Sequential mutation of a nanobody designed against YhcF

The target was YhcF, a DNA-binding transcriptional regulator of the GntR family from Eubacteriales. The site spanned helices and adjoining loops, where a hydrophobic patch lay among acidic and polar side chains. The binder was a 124-residue nanobody. All structures and outcomes described here were computed, and none was measured.

Target sequence: MDFDNTVPIYLQVIRQIKSDLIQGNLQLGEKMLSTRELAIMYQINPNTASRIYKELELEGICFTKRGLGTYVTEDQNVLITIKEEMADTAITQFVESMKSIGFTKEDVVRLVEQHY

Starting nanobody sequence: QVQLVESGGGLVQAGDSLTLSCAASGRNIGPYNLGWFRQHPGKEREFVASILAVDGSTYYADSVKGRFTISRDDVKNMVYLQMNSLKPEDTAVYYCAARGFWRRSMTAENVKYWGQGTQVTVSS

The predicted pose of the binder on its target:
């Protein structure tokens, strides 16, 4: 995975994990990789991997079963929340970019309609 | 997004060896668990072998254990199946398979990307 130098690594990995959930590559209720395995797969240090799981747990996306590992929540509402969050981020960045080029709201709507 | 293309199939005699290759394109295979399935005439696809992304662990169906070896070359974006001591019962279409690294077990239902298959025919 090629990391953007302007964004903390743990946030970029969190975004990728959320994308895997939305795409079905990682499913609700599934046992996640250990922190060591996560560190190997993303080429990050174990402390970063631990932080990633802690942040995901705070967001209610996963939880830890003592002695058994970390699991994705079974709460289907998490997928709705993640999708809305990712869409909001993408739309905000898109609109800011279009405004910076000088496009009006009407122009942007027309362009979106043509590309969908 | 990952395209898989098998090669190396053909007609061989019982006892022969054959190596199947699977070339991947579109993305690097590093983050994928990879495997081989096969489909006998009139039957469903069955698991043959898999190899994990995280540590290279390999798993084999009982019917091929000891005779077949799966391997991966993430630099060349290739997956291989070395088939030794072939039997007429190994006659099938062989499919290369890929799925993400999260789930360790590979089943026909959880494969994300399939190749088009390559025919292996083992005559007695």
């Amino acid at each position: 995975m090629d990391f953007d130098n302007t964004v903390p690594i743990y946030l970029q990995v969190i975004r990728q994990i959320k994308s895997d959930l939305i795409q079905g590559n990682l499913q609700l209720g599934e046992k996640m990789l250990s922190t060591r395995e996560l560190a190997i797969m993303y080429q990050i240090n174990p402390n970063t991997a631990s932080r990633i799981y802690k942040e995901l747990e705070l967001e209610g996306i996963c939880f830890t079963k003592r002695g058994l590992g970390t699991y994705v929540t079974e709460d289907q509402n998490v997928l709705i929340t993640i999708k809305e969050e990712m869409a909001d981020t993408a739309i905000t960045q898109f609109v800011e970019s279009m405004k910076s080029i000088g496009f009006t709201k009407e122009d942007v709507v027309r362009l979106v309609e043509q590309h969908y | 997004q990952v395209q898989l293309v098998e090669s190396g199939g053909g007609l061989v005699q019982a006892g022969d060896s054959l190596t199947l290759s699977c070339a991947a394109s579109g993305r690097n295979i590093g983050p994928y668990n990879l495997g081989w399935f096969r489909q006998h005439p009139g039957k469903e696809r069955e698991f043959v072998a898999s190899i994990l992304a995280v540590d290279g662990s390999t798993y084999y169906a009982d019917s091929v254990k000891g005779r077949f070896t799966i391997s991966r070359d993430d630099v060349k974006n290739m997956v291989y199946l070395q088939m030794n001591s072939l039997k007429p019962e190994d006659t099938a279409v062989y499919y290369c398979a890929a799925r993400g690294f999260w789930r360790r077990s590979m089943t026909a239902e959880n494969v994300k990307y399939w190749g088009q298959g390559t025919q292996v025919t083992v005559s007695s």

Residues were numbered sequentially along each chain, without an antibody numbering scheme. Most starting contacts came from the nanobody's third binding loop, CDR3, where Phe101 and Trp102 met the hydrophobic patch. In the same loop, Arg103 and Arg104 formed salt bridges with target Glu30 and Glu37, respectively, Lys112 hydrogen-bonded to target Asn25, and Arg99 bonded to that residue's backbone. In CDR2, Ala53 lay against target Met41, and Val54 against both Met41 and Glu37. Each mutation was made on the best design so far, called the template.

In trial 1, Glu109 to Ala amounted to a neutral change for predicted binding and was not kept. Neither side chain made a lasting contact with the target from this CDR3 position, which probably explains the indifference. Nanobody Arg103 gained some packing against target Glu30, without evident benefit.

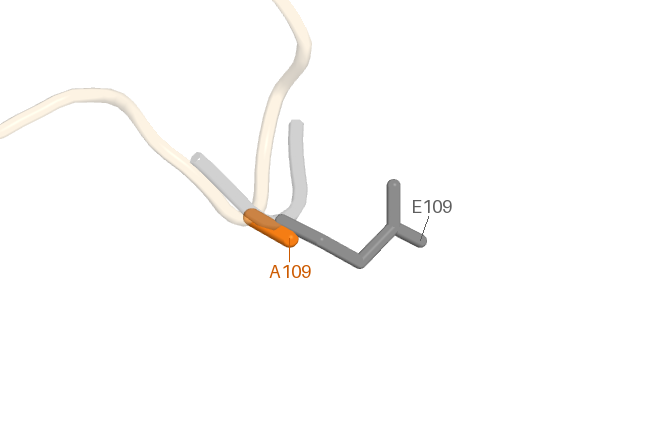
Glu109 to Ala, with the old side chain in gray and the new one in orange; target residues, blue in the close-ups, are too distant to appear here. Dashes in these pictures mark polar contacts in a single prediction; the text follows the consensus of the predictions, so the two can differ.

For the Trp102 to His variant in trial 2, binding was expected to be far weaker than the template's. The tryptophan had rested against target Ile17, Asp20, Leu26, Met32 and Leu33 and hydrogen-bonded to Asp20. With histidine, the nanobody could not be placed reliably. Histidine can also donate a hydrogen bond, but its smaller, more polar ring probably could not cover the same hydrophobic surface.

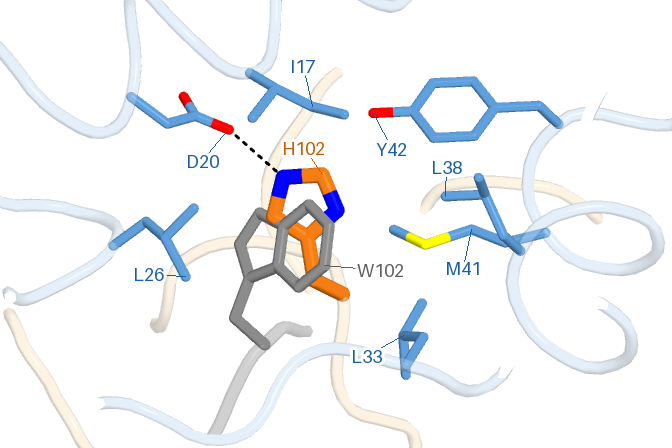
Trp102 to His, with target residues including Ile17, Asp20, Leu26 and Leu33.

When introduced in trial 3, Phe101 to Trp severely impaired predicted binding. The phenyl ring had fitted against target Leu33, Met41 and Tyr42, whereas the variant gave no trustworthy bound structure. Tryptophan preserved aromatic character, so its greater bulk or different shape was the likely difficulty.

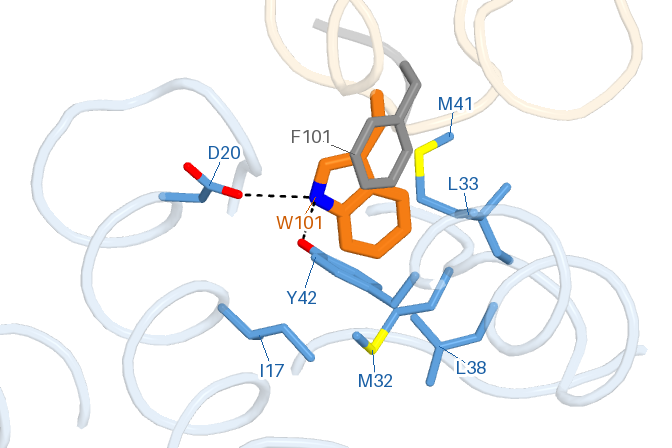
Phe101 to Trp, with target residues including Leu33, Leu38, Met41 and Tyr42.

In trial 4, the model suggested that Phe101 to Ile left affinity much lower than before. No dependable arrangement emerged to replace the ring's contacts with target Leu33, Met41 and Tyr42. Isoleucine is hydrophobic but shorter and branched near the backbone, so hydrophobicity alone appeared insufficient here.

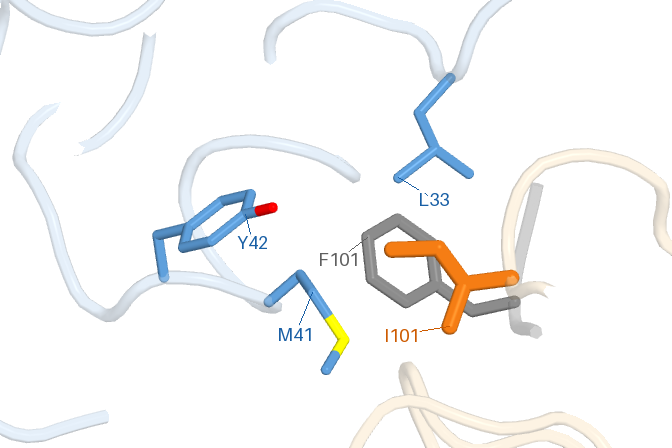
Phe101 to Ile, with target Leu33, Met41 and Tyr42.

In trial 5, Trp102 to Met amounted to a major downgrade to predicted binding, and the nanobody's position became uncertain. Methionine often suits hydrophobic surfaces, but it offers neither a broad ring for the patch around target Ile17 and Leu26 nor a hydrogen-bond donor for Asp20. Either loss could have contributed.

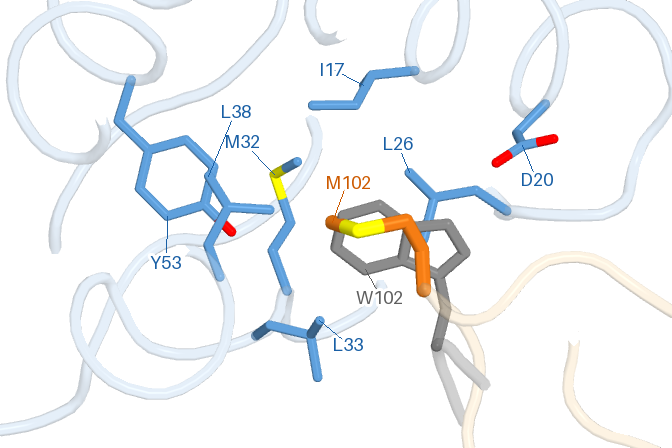
Trp102 to Met, with target residues including Ile17, Asp20, Leu26 and Met32.

For the Trp102 to Leu variant in trial 6, binding was expected to be much weaker than the template's. No convincing complex was obtained. Leucine presumably filled too little of the space held by the indole ring, and its side chain could not hydrogen-bond to target Asp20. The starting design remained the template.

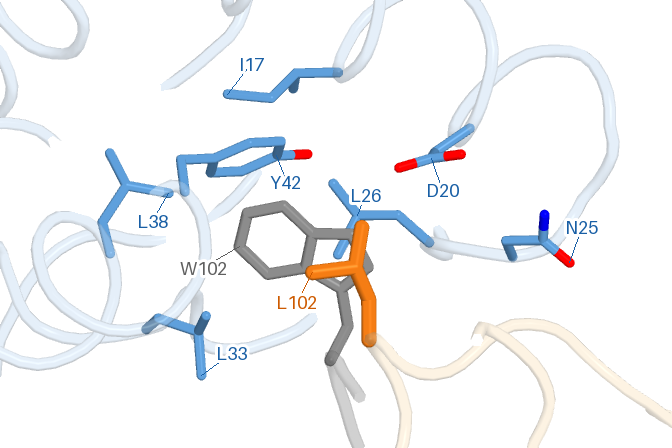
Trp102 to Leu, with target residues including Ile17, Asp20, Leu26 and Leu33.

When introduced into CDR1 in trial 7, Gly30 to Arg improved predicted binding. Glycine had only grazed target Met41. Arginine hydrogen-bonded to the backbone of target Ile40 and Met41 and lay against Gln43. Backbone carbonyls near the end of a helix are often free to accept hydrogen bonds, which plausibly suited a long, positively charged donor. Arg30 was carried forward in the template.

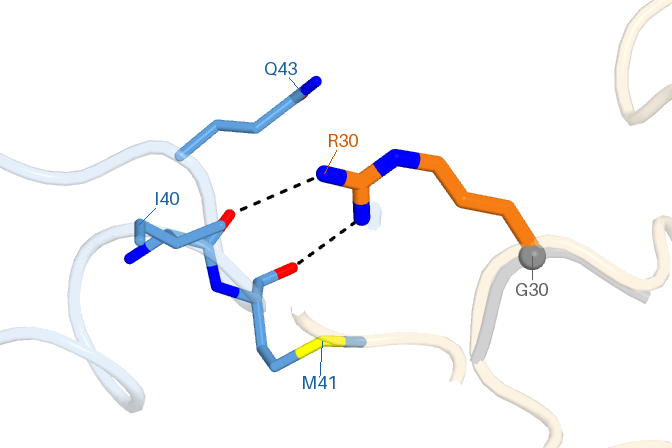
Gly30 to Arg, with target Ile40, Met41 and Gln43.

In trial 8, the model suggested that Arg30 to Ile lowered affinity. The backbone hydrogen bonds to target Ile40 and Met41 disappeared along with the Gln43 contact, leaving only a faint touch on Met41. This supported the inference that the position rewarded reach and hydrogen bonding more than simple bulk. Arg30 was retained.

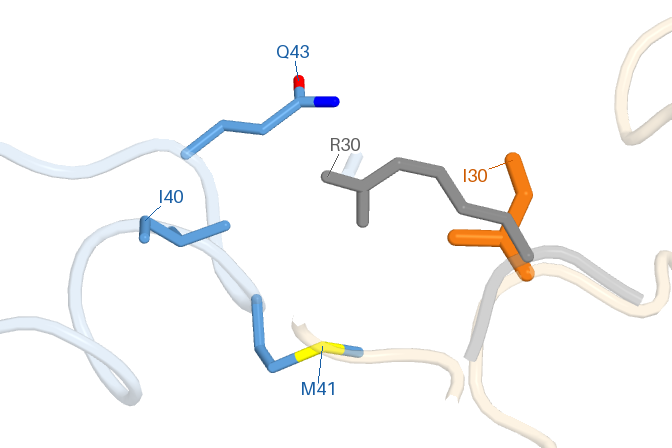
Arg30 to Ile, with target Ile40, Met41 and Gln43.

In trial 9, Arg103 to Leu was roughly neutral for predicted binding and was not adopted. The salt bridge from CDR3 to target Glu30 gave way to a marginal contact, and nanobody Asp55 came near the similarly charged target Glu37. The bridge apparently contributed little, as can happen when water competes for charged groups at a protein surface.

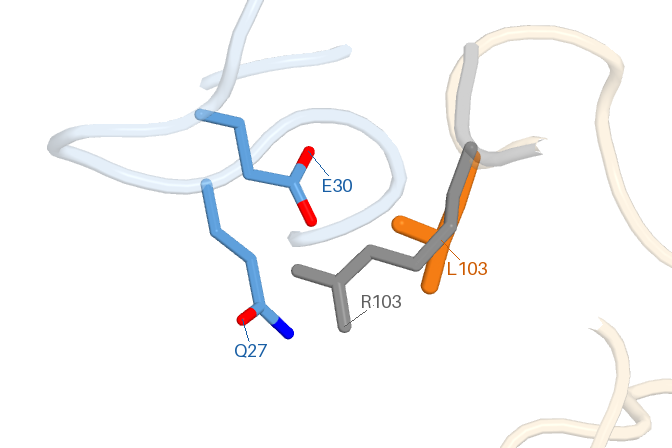
Arg103 to Leu, with target Gln27 and Glu30.

For the Phe101 to Pro variant in trial 10, binding was expected to fall far below the template's. The bound orientation was left unresolved. Proline's small ring was unlikely to span target Leu33, Met41 and Tyr42 as phenylalanine had, and its constrained backbone may also have distorted CDR3.

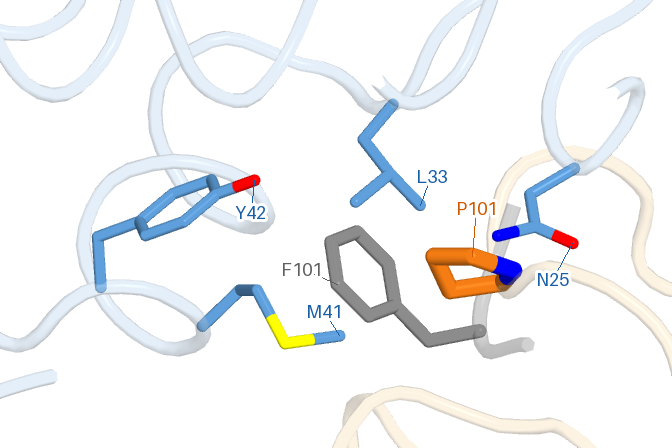
Phe101 to Pro, with target Asn25, Leu33, Met41 and Tyr42.

When introduced in trial 11, Arg103 to Tyr impaired predicted binding. Tyrosine gave up the salt bridge to target Glu30, but sat against Gln27 and Glu30 and hydrogen-bonded to Gln27. Because leucine had lost the same bridge without penalty, the contacts did not explain the decline. The rigid ring may have been awkward beside this target loop, and the template kept arginine.

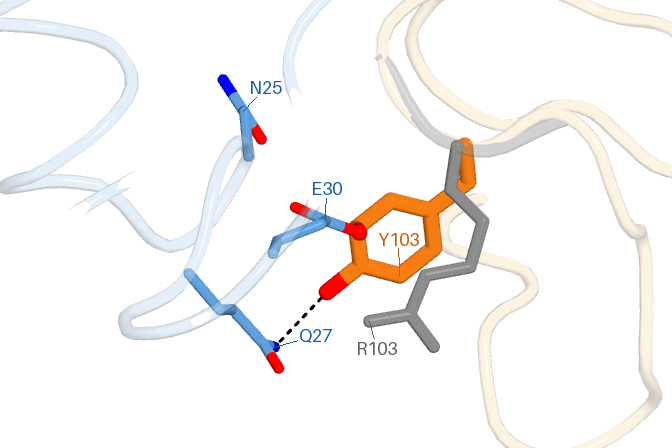
Arg103 to Tyr, with target Asn25, Gln27 and Glu30.

In trial 12, the model suggested that Arg104 to Lys left affinity higher than before. Both side chains formed a salt bridge from CDR3 to target Glu37, and the only new feature was a nominally unfavorable approach of nanobody Asp55 to that glutamate. The contacts therefore did not account for the gain, although lysine's more compact charged group may have fitted better. Lys104 joined Arg30 in the template.

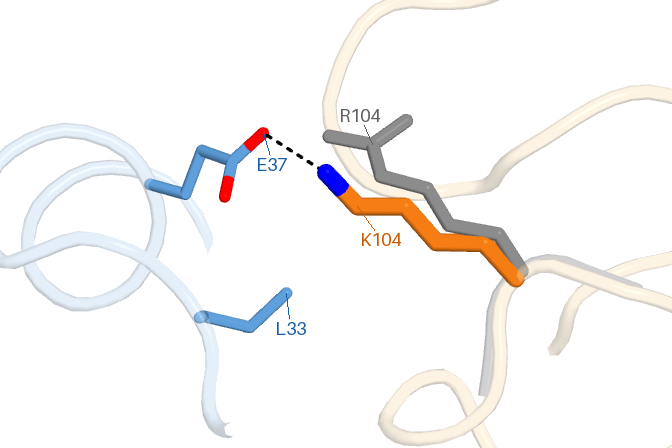
Arg104 to Lys, with target Leu33 and Glu37.

In trial 13, Arg103 to Asn counted as a neutral mutation for predicted binding and was not carried forward. Asparagine stayed against target Glu30 and replaced the salt bridge with a hydrogen bond. Together with the leucine result, this implied that position 103 did not need a positive charge.

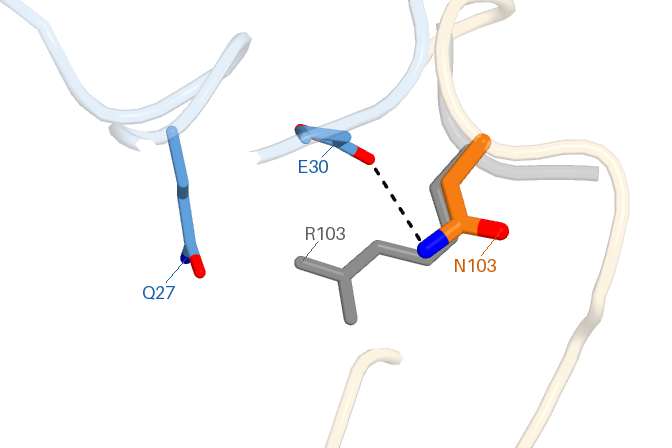
Arg103 to Asn, with target Gln27 and Glu30.

For the Ala53 to Val variant in trial 14, binding was expected to be weaker than the template's. Both residues touched target Met41 from CDR2, so the added bulk reached no new partner. The contacts gave no clear cause, but branched valine may have crowded a space suited to a methyl group. Ala53 was retained.

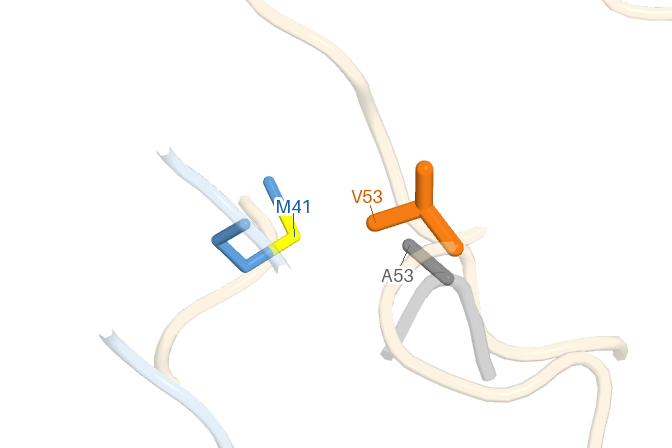
Ala53 to Val, with target Met41.

When introduced in trial 15, Phe101 to Leu greatly impaired predicted binding. Leucine still met target Leu33 and Met41 but no longer reached Tyr42. Elsewhere, nanobody Arg30 settled against target Met41, nanobody Lys112 hydrogen-bonded to the backbone of target Gln23, and nanobody Asp55 was no longer close to target Glu37. These changes did not compensate, which suggested that the phenyl ring's fit, including its contact with Tyr42, was important.

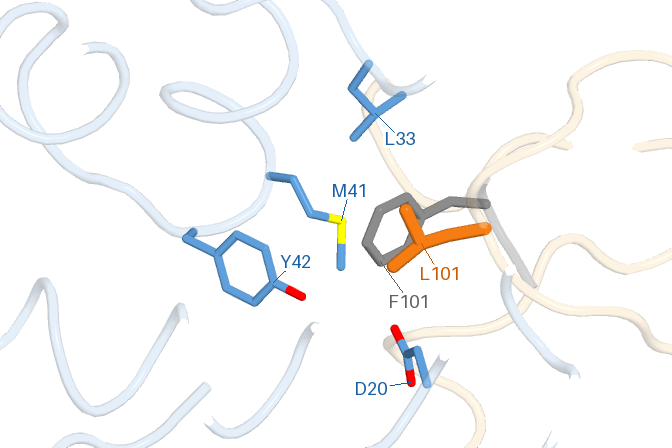
Phe101 to Leu, with target Asp20, Leu33, Met41 and Tyr42.

In trial 16, the model suggested that Trp102 to His, now alongside Arg30 and Lys104, left affinity far lower. In this template the tryptophan touched target Leu38 as well as its original partners. Histidine again yielded no reliable complex, so the gains elsewhere had apparently not reduced the dependence on the indole.

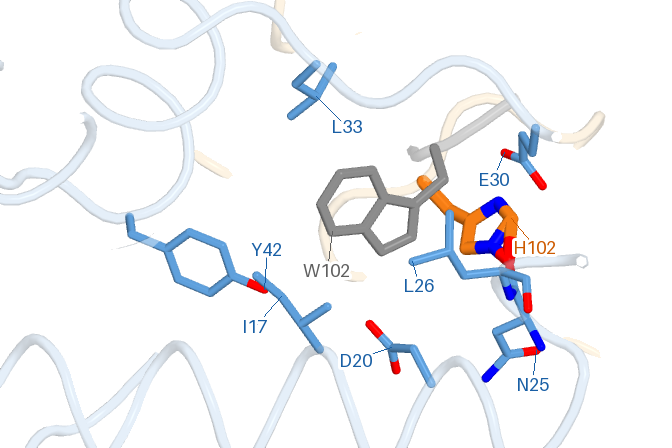
Trp102 to His, with target residues including Ile17, Asp20, Asn25 and Leu26.

In trial 17, Phe101 to Trp, repeated on the updated template, represented a large downgrade to predicted binding. The phenyl ring's contacts with target Leu33, Met41 and Tyr42 gave way to an ill-defined complex. With both larger and smaller replacements faring badly, the position seemed to require a close match in shape.

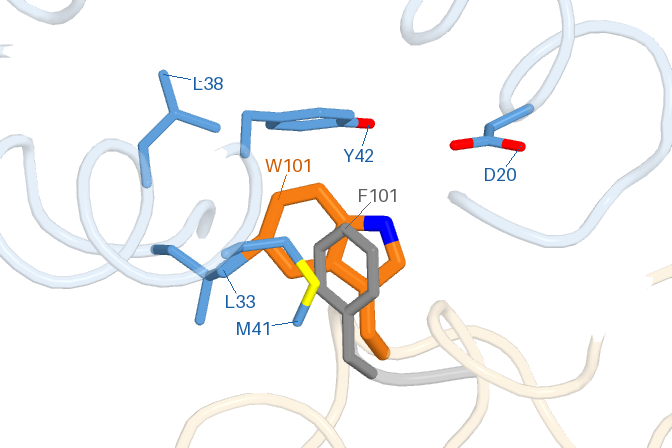
Phe101 to Trp, with target Asp20, Leu33, Leu38, Met41 and Tyr42.

For the Trp102 to Leu variant, revisited in trial 18, binding was expected to be far weaker than the template's. Once more the nanobody could not be positioned with confidence. Loss of the indole's broad hydrophobic contact and its hydrogen bond to target Asp20 was the likely cause, although their separate contributions remained unknown. The template was unchanged.

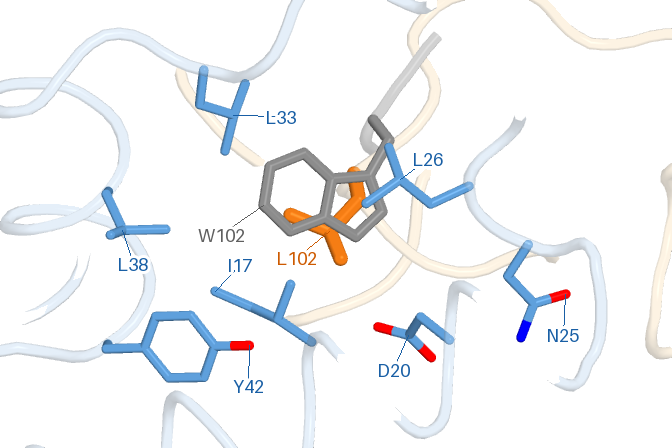
Trp102 to Leu, with target residues including Ile17, Asp20, Leu33 and Leu38.

When introduced into CDR1 in trial 19, Pro31 to Met improved predicted binding and was kept. Proline had merely brushed target Met41, whereas methionine lay against both Met41 and Tyr42. Its long, flexible side chain probably extended the hydrophobic cluster that included nanobody Phe101. Nanobody Asp55 also ceased to lie close to target Glu37, which may have helped.

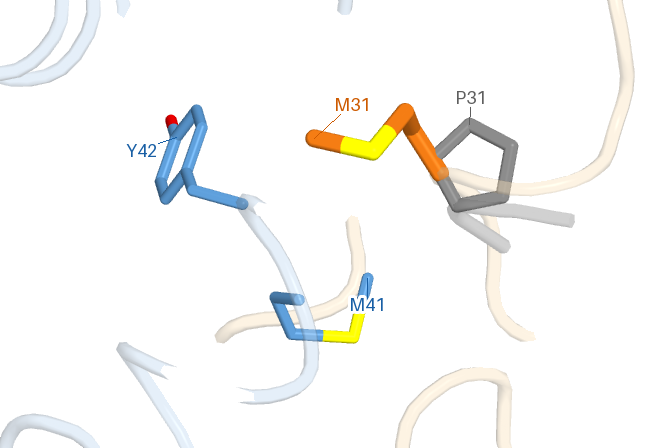
Pro31 to Met, with target Met41 and Tyr42.

The best design overall combined Gly30 to Arg, Pro31 to Met and Arg104 to Lys. It was predicted to bind far better than the starting nanobody, with moderate confidence in the modelled interface.

Final nanobody sequence: QVQLVESGGGLVQAGDSLTLSCAASGRNIRMYNLGWFRQHPGKEREFVASILAVDGSTYYADSVKGRFTISRDDVKNMVYLQMNSLKPEDTAVYYCAARGFWRKSMTAENVKYWGQGTQVTVSS

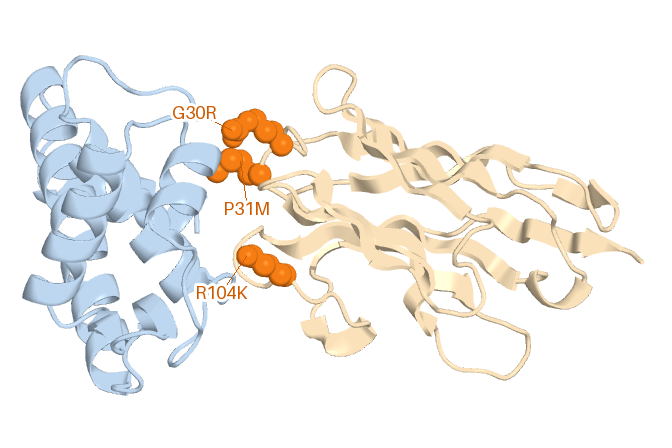
The whole final complex, with the target in pale blue, the nanobody in pale orange and the mutated side chains Arg30, Met31 and Lys104 as orange spheres.

Taken together, the predictions favored a binder built around two specific aromatic residues in CDR3. Position 101 called for phenylalanine against target Leu33, Met41 and Tyr42. Position 102 called for tryptophan, covering target Ile17, Leu26, Met32, Leu33 and Leu38 while hydrogen-bonding to Asp20. Around this core, they favored a long hydrogen-bond donor, arginine, at position 30 to reach the target backbone at Ile40 and Met41, and a flexible hydrophobic residue, methionine, at position 31 to meet target Met41 and Tyr42. Small alanine was preferred at position 53, and lysine over arginine at position 104, opposite target Glu37.

Nanobody Val54, Arg99 and Lys112 also contacted the target but were never varied, while position 103 tolerated leucine or asparagine and position 109 tolerated alanine. The predictions argued against isoleucine at position 30, valine at 53 and tyrosine at 103, and most strongly against every tested replacement of Phe101 or Trp102.